The target is a flavodoxin-like domain-containing protein from Sar. Its site is an exposed strand edge, together with the helices and loops on either side.

Target sequence: MTTRIAIIYYSTYGRVAKMAEAVREGAARVPGVRAEIFQLLKDVDGVLLGIPTRFGSMPAQMKAFMDQCGGLWKAGALTGKPAGMFVSTGGLGSGQETTQLTATTFLAHMGMTFVPLGYRTPLLGSTDEVHGGGPWGAGTIAIAGTDGPTQLELDIARVQGESFAEIAKKLAA

Starting design, a 64-residue minibinder: SDPDVEYIYLQLFTDGNGDLYAAVYYDDSDGKAKYAYKIIPTDDGYEMKTEEHDPADYEDILNQ

The predicted pose of the binder on its target:
Amino acid sequence: MTTRIAIIYYSTYGRVAKMAEAVREGAARVPGVRAEIFQLLKDVDGVLLGIPTRFGSMPAQMKAFMDQCGGLWKAGALTGKPAGMFVSTGGLGSGQETTQLTATTFLAHMGMTFVPLGYRTPLLGSTDEVHGGGPWGAGTIAIAGTDGPTQLELDIARVQGESFAEIAKKLAA
Amino acid sequence: SDPDVEYIYLQLFTDGNGDLYAAVYYDDSDGKAKYAYKIIPTDDGYEMKTEEHDPADYEDILNQ
């Protein structure tokens, strides 16, 4: 029995995509099956949203995607299924919490169960370097002159991906 | 990695006109999108109307 998790993200350059890769805990090669987005999403067992922050909220592109989820809502296709989030900002204190908090409104309207990262790893408490992330979810801070998320941020994202997958498996059983 | 878990990725992106798309990746991808869909807005989103496009046409955006 295979638990399916959709990772849905917006990325203008690389950073959220790298976080999405770190969140992944995929092992087995599975051939792609052609299917429209509605058909793919109606049967997933969980959703992870990767959200770059725009002025303390999600980008218009993510909201536009959510606006097209009326069919999933009407069918109740995601009701009771777990959802989590991970995030990026351009600086410290620049909206990682508010972006994730405000995105939970979509989860509520779709009837989904929010799965926070919580304090599943002591890495979240590290003061050895500047890093994103918090109990809402993993995060990265796009500091000028850096090439992507730090190793610490990627390690936190892997914990989120692993713990989310464990919960999604239990709920799908 | 957990063999009982399968991931599907939807990378949202826009083209030069601001039209919204989703690129679909599977776990067995070598980092290349398998499909690309233009998401055509409707007032209610009940159908989630899409139009299939060749992901190769968007490599500049997707490979950033």

All structures, and every gain, loss or lack of change in binding, are computed rather than measured. At the start, the binder's first strand pairs with the backbone of target T3, I5, I7 and Y9, while its other strands and loops reach target R34, I37 and the helix from Q61 to K74. Each design edits the running best, initially the starting binder.

With D27P in place, predicted binding stays about level. In this binder loop, aspartate only grazes target R24 and A28, whereas proline makes a backbone hydrogen bond to target R29. Packing elsewhere is both gained and lost, and the running best is unchanged.

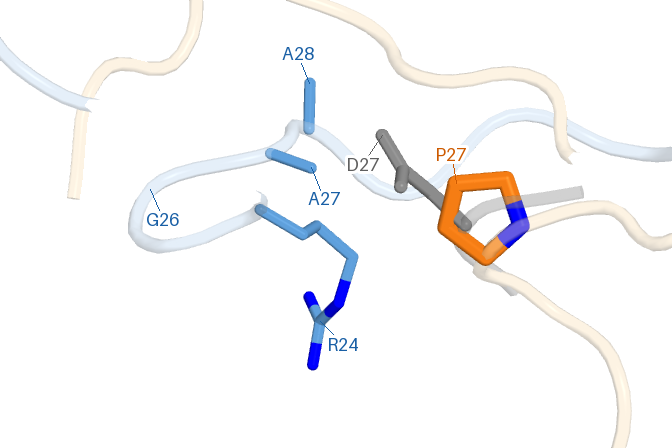
D27P beside target R24, G26, A27 and A28, with the old side chain gray, the new one orange and target residues blue. In every panel, a dashed line is a polar contact in that particular model; the discussion ignores those that don't recur across predictions.

The S1D, Q11Y and Y46T variant is expected to bind less tightly than the running best. Binder position 1 stays against target G26, and the new first-strand tyrosine adds packing and a hydrogen bond at target S11. Loop residue 46 bonds to the backbone of target G71 but gives up its packing against target G70, W73 and K74. None of the edits can be blamed individually.

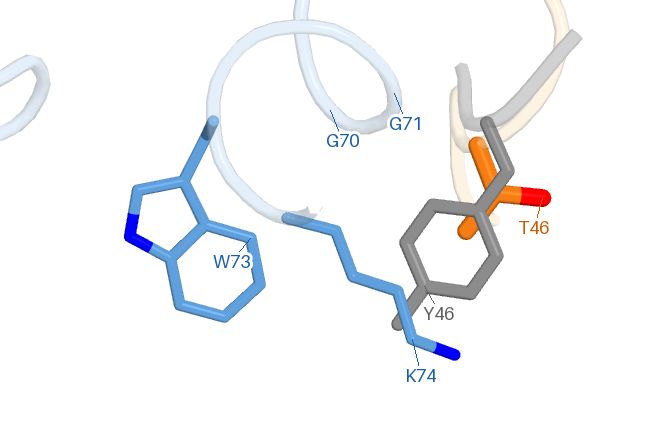
Y46T near target G70, G71, W73 and K74.

For the Y9L, D27P and P41L variant, the modelled interface binds better. Binder L9 loses tyrosine's hydrogen bond to target R24 but still rests on target I7, Y9 and R24. In the binder's loops, P27 meets target R29, and L41 lies against target A64 and Q68, which proline hardly reached. Binder Y7 also gains contact with target V23 and G161. Since D27P alone is neutral, the gain probably involves one or both leucines. All three edits are carried forward.

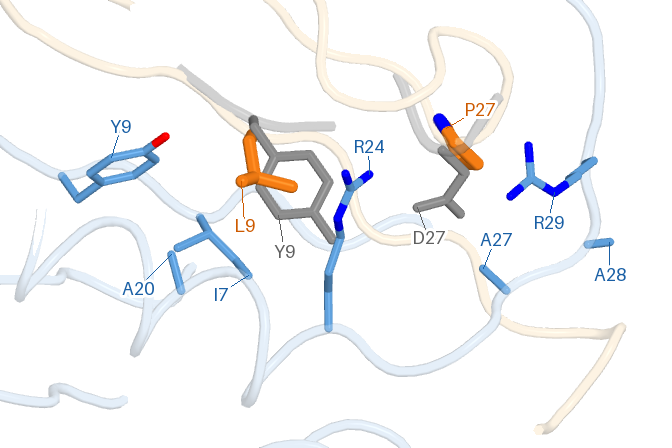
Y9L and D27P with target I7, Y9, A20, R24 and A27 to R29.

Under L9H and L41F, predicted affinity moves downward. Histidine keeps the strand leucine's partners and adds target A20, while phenylalanine stays on target A64 and Q68. However, binder T42 loses a hydrogen bond to target Q68, and binder M48 leaves target F38. Histidine may be too polar for its patch, or phenylalanine may disturb its loop.

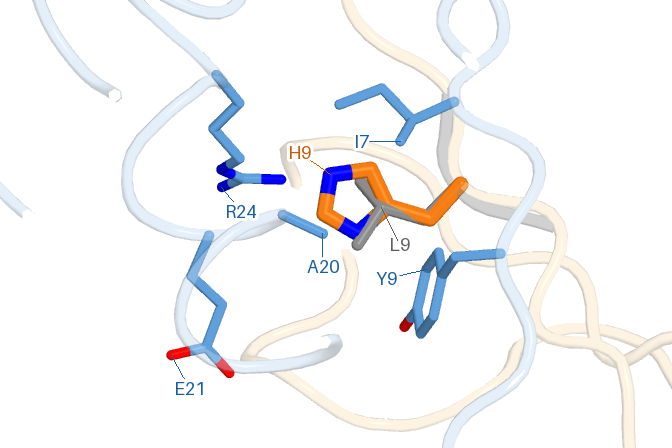
L9H among target I7, Y9, A20, E21 and R24.

Due to L9I and L12R, the computed interaction is severely undermined. The binder cannot be placed reliably, so its new contacts are unknown. In the running best, binder L12 nestles among target I8, Y9, Y10, M62 and F65, where burying a charge would plausibly be costly. The differently branched isoleucine on the same strand may also contribute.

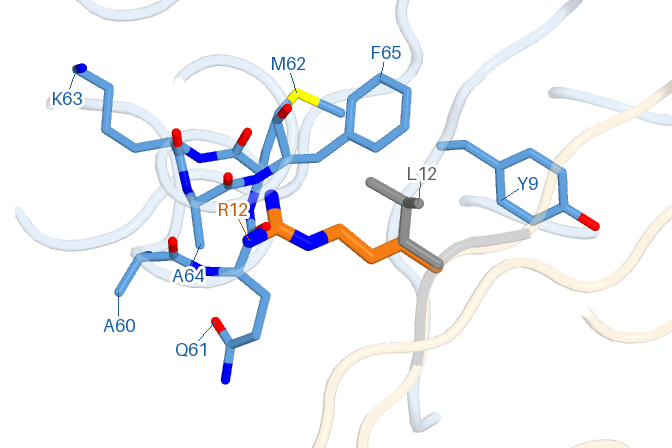
L12R, with the variant laid onto the earlier pose, near target Y9 and A60 to F65.

With Y46E in place, modelled binding is about the same. The binder loop loses ring packing against target G70 and W73, keeps its backbone bond to target G71 and gains a salt bridge to target K74. The charge pair may offset the lost packing. The edit is not kept.

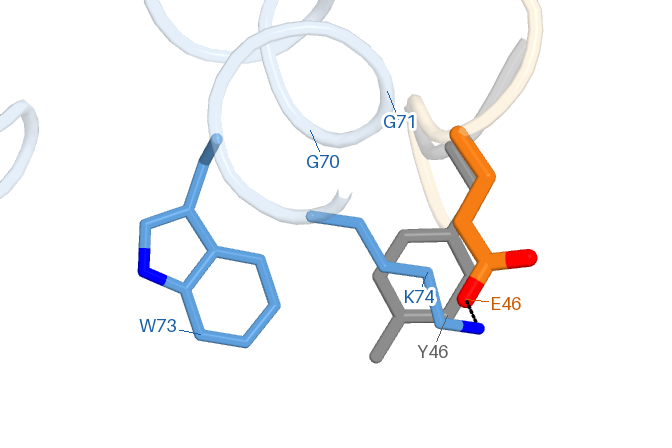
Y46E beside target G70, G71, W73 and K74.

The Y7S and E47Y variant is predicted to bind less tightly than the running best. On the first strand, binder Y7 fills a largely nonpolar pocket of target I5, I7, V23, R24, L48, G161 and A165, and hydrogen-bonds to the backbone of that glycine. Serine reaches only target R24. Binder position 47 has no stable target contact in either form, so the emptied pocket is the likelier cause.

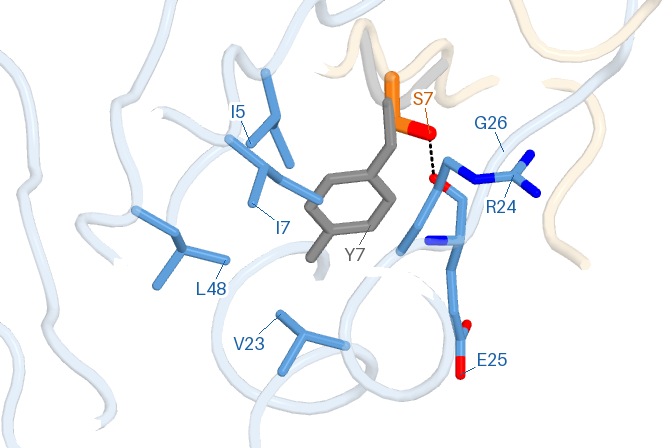
Y7S with target I5, I7, V23, R24 and L48.

For the D28Y, Y46M and E52Q variant, the computed interface binds much as before. Binder position 28 keeps target V30 but loses P31, and methionine preserves its loop's contacts while adding target K74. On the fourth strand, glutamine replaces the salt bridge to target R34 with a hydrogen bond and packing. These effects may be small or may cancel, and the edits are set aside.

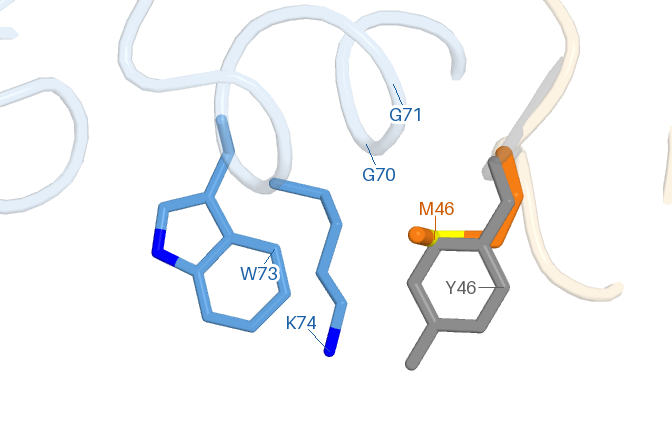
Y46M near target G70, G71, W73 and K74.

Under M48L, predicted affinity hardly moves. Both side chains reach from a binder loop to target I37, F38 and F65, with leucine exchanging target C69 for Q68. This hydrophobic patch seems to accept either, and methionine stays.

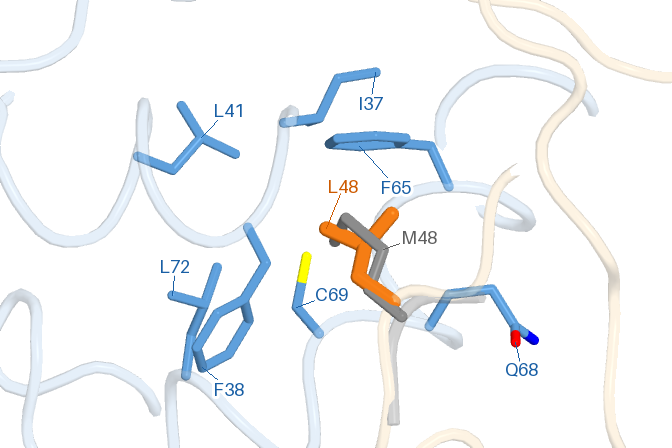
M48L among target I37, F38, F65, Q68 and C69.

Due to V5L, the modelled interaction is reinforced. At the start of the first strand, valine touches only target A165. Leucine also reaches target I5 and A27, and its backbone hydrogen-bonds to target A28. The longer side chain appears to fill the space between the target's strand and helices better, despite the loss of a salt bridge from binder D4 to target K169. V5L is carried forward.

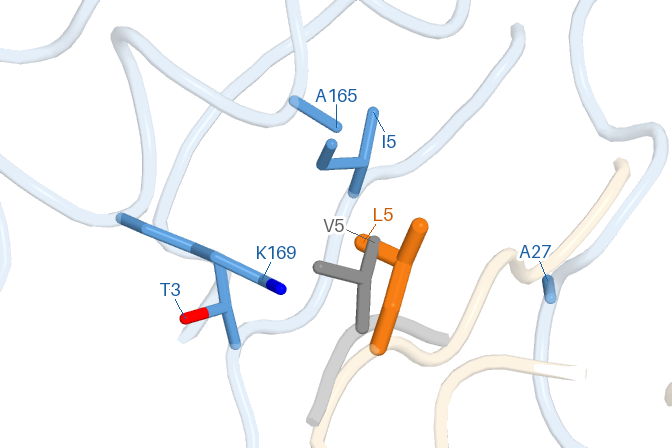
V5L with target T3, I5, A27, A165 and K169.

With Y46E in place on this new running best, predicted binding again stays level. Glutamate trades contact with target G70 and W73 for packing and a salt bridge at target K74, keeping the backbone bond. Tyrosine is retained, although its ring appears replaceable.

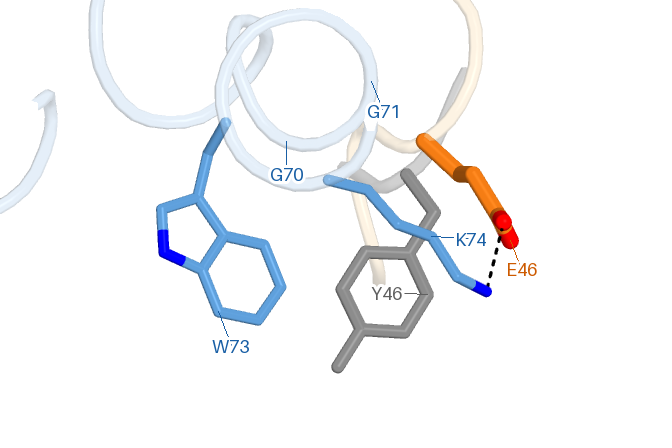
Y46E alongside target G70, G71, W73 and K74.

The I39N and G45Q variant is expected to bind far less tightly than the running best. Binder I39, on the third strand, sits against target I37, F65 and Q68, and binder G45 bonds to the backbone of target G70. Neither replacement holds a stable contact. Asparagine probably suits the nonpolar surface poorly, and the loop may need a conformation that glycine adopts more easily.

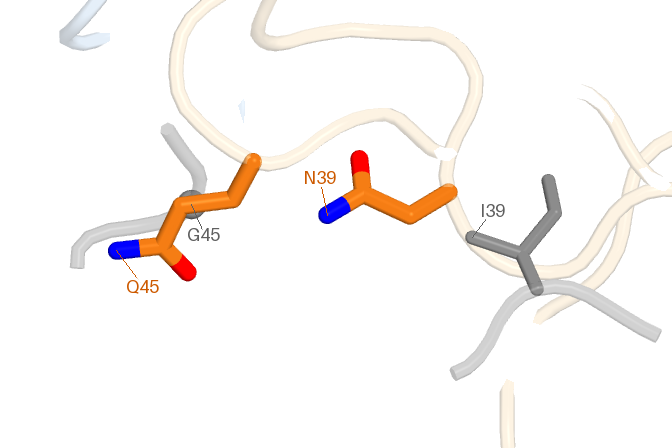
I39N and G45Q, with the old binder laid onto the new pose and no target residue near enough to draw.

For the E6D, L20R and Y35H variant, the predicted interface binds far worse, and no dependable arrangement of the complex emerges. Beforehand, binder E6 forms a salt bridge with target R4, binder L20 covers target Q61, A64 and F65, and binder Y35 lies on target V33 and R34. A charge in place of the second-strand leucine is a plausible cause, but either shortened side chain could also matter.

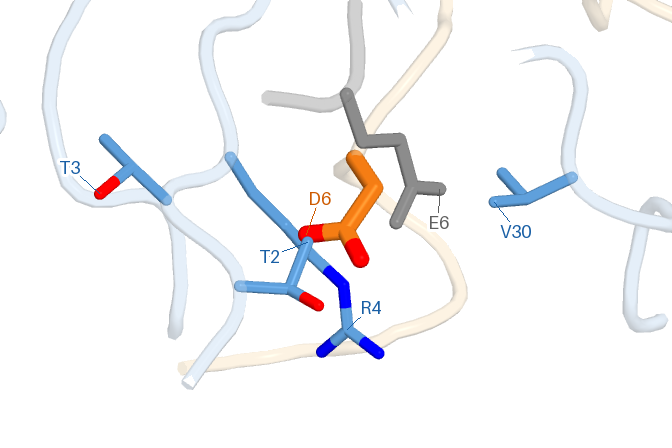
E6D, with the variant laid onto the earlier pose, near target T2, T3, R4 and V30.

Under K34Q and L41N, computed affinity moves upward. Asparagine exchanges the loop leucine's packing against target A64 and Q68 for a hydrogen bond to that glutamine, a natural pairing of amides. On the third strand, lysine only brushes target G32, and its replacement has no lasting contact. The new bond is the more visible explanation, though neither edit is tested alone. Both are carried forward.

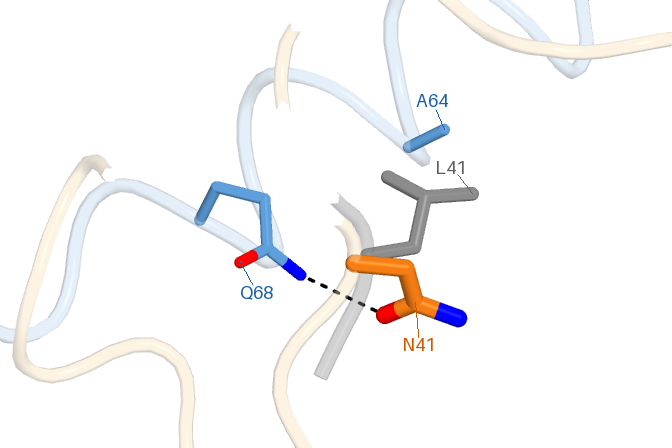
L41N beside target A64 and Q68.

Due to S1D, L9I and D28N, the predicted interaction is greatly weakened. Binder D1 settles against target G26, but isoleucine loses target R24, and asparagine leaves target V30 and P31 to skim R29. Binder Y7 also loses some pocket contacts. L9I has now appeared in two large losses, suggesting that branching next to the backbone fits poorly here, although other edits accompany it both times.

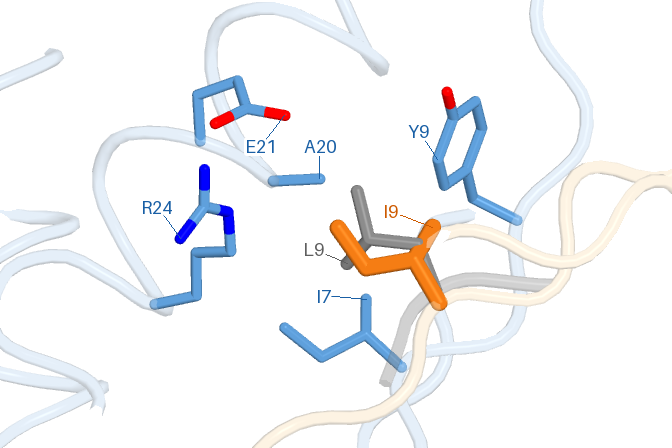
L9I among target I7, Y9, A20, E21 and R24.

With E6W in place, modelled binding falls. Tryptophan preserves strand pairing with target T3 and I5 and lies against target T2, R4 and V30, but it cannot form glutamate's salt bridge to the arginine. Added bulk seems a poor substitute for that charge pair, and the edit is dropped.

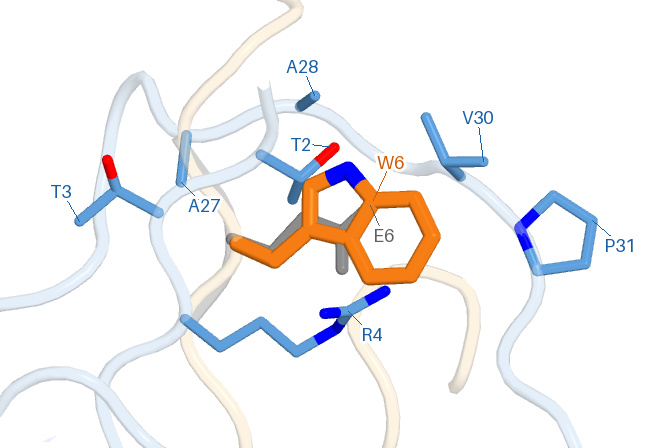
E6W near target T2, T3, R4 and V30.

The best design overall carries V5L, Y9L, D27P, K34Q and P41N. It is predicted to bind far better than the start, with a confidently modelled interface.

Final sequence: SDPDLEYILLQLFTDGNGDLYAAVYYPDSDGKAQYAYKIINTDDGYEMKTEEHDPADYEDILNQ

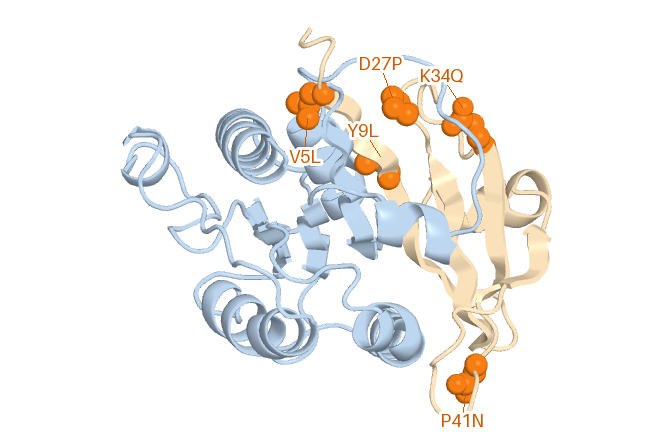
The final complex, with the target pale blue, the binder pale orange and side chains that differ from the start as orange spheres.

Against this target, the predictions favor a binder strand paired along target T3 to Y9 and bearing well-fitted hydrophobic side chains. The clearest preferences, from single edits, are leucine over valine at binder position 5 and glutamate over tryptophan at position 6, opposite target R4. Combined edits suggest keeping a large aromatic at binder position 7, leucines at 9, 12 and 20, isoleucine at 39 and glycine at 45, with asparagine at 41 to hydrogen-bond to target Q68. Binder position 46 accepts tyrosine or glutamate, and position 48 methionine or leucine. The predictions argue against removing the charge at binder position 6 and, less certainly, against arginine at 12 or 20, a small residue at 7, histidine or isoleucine at 9, and a polar residue at 39.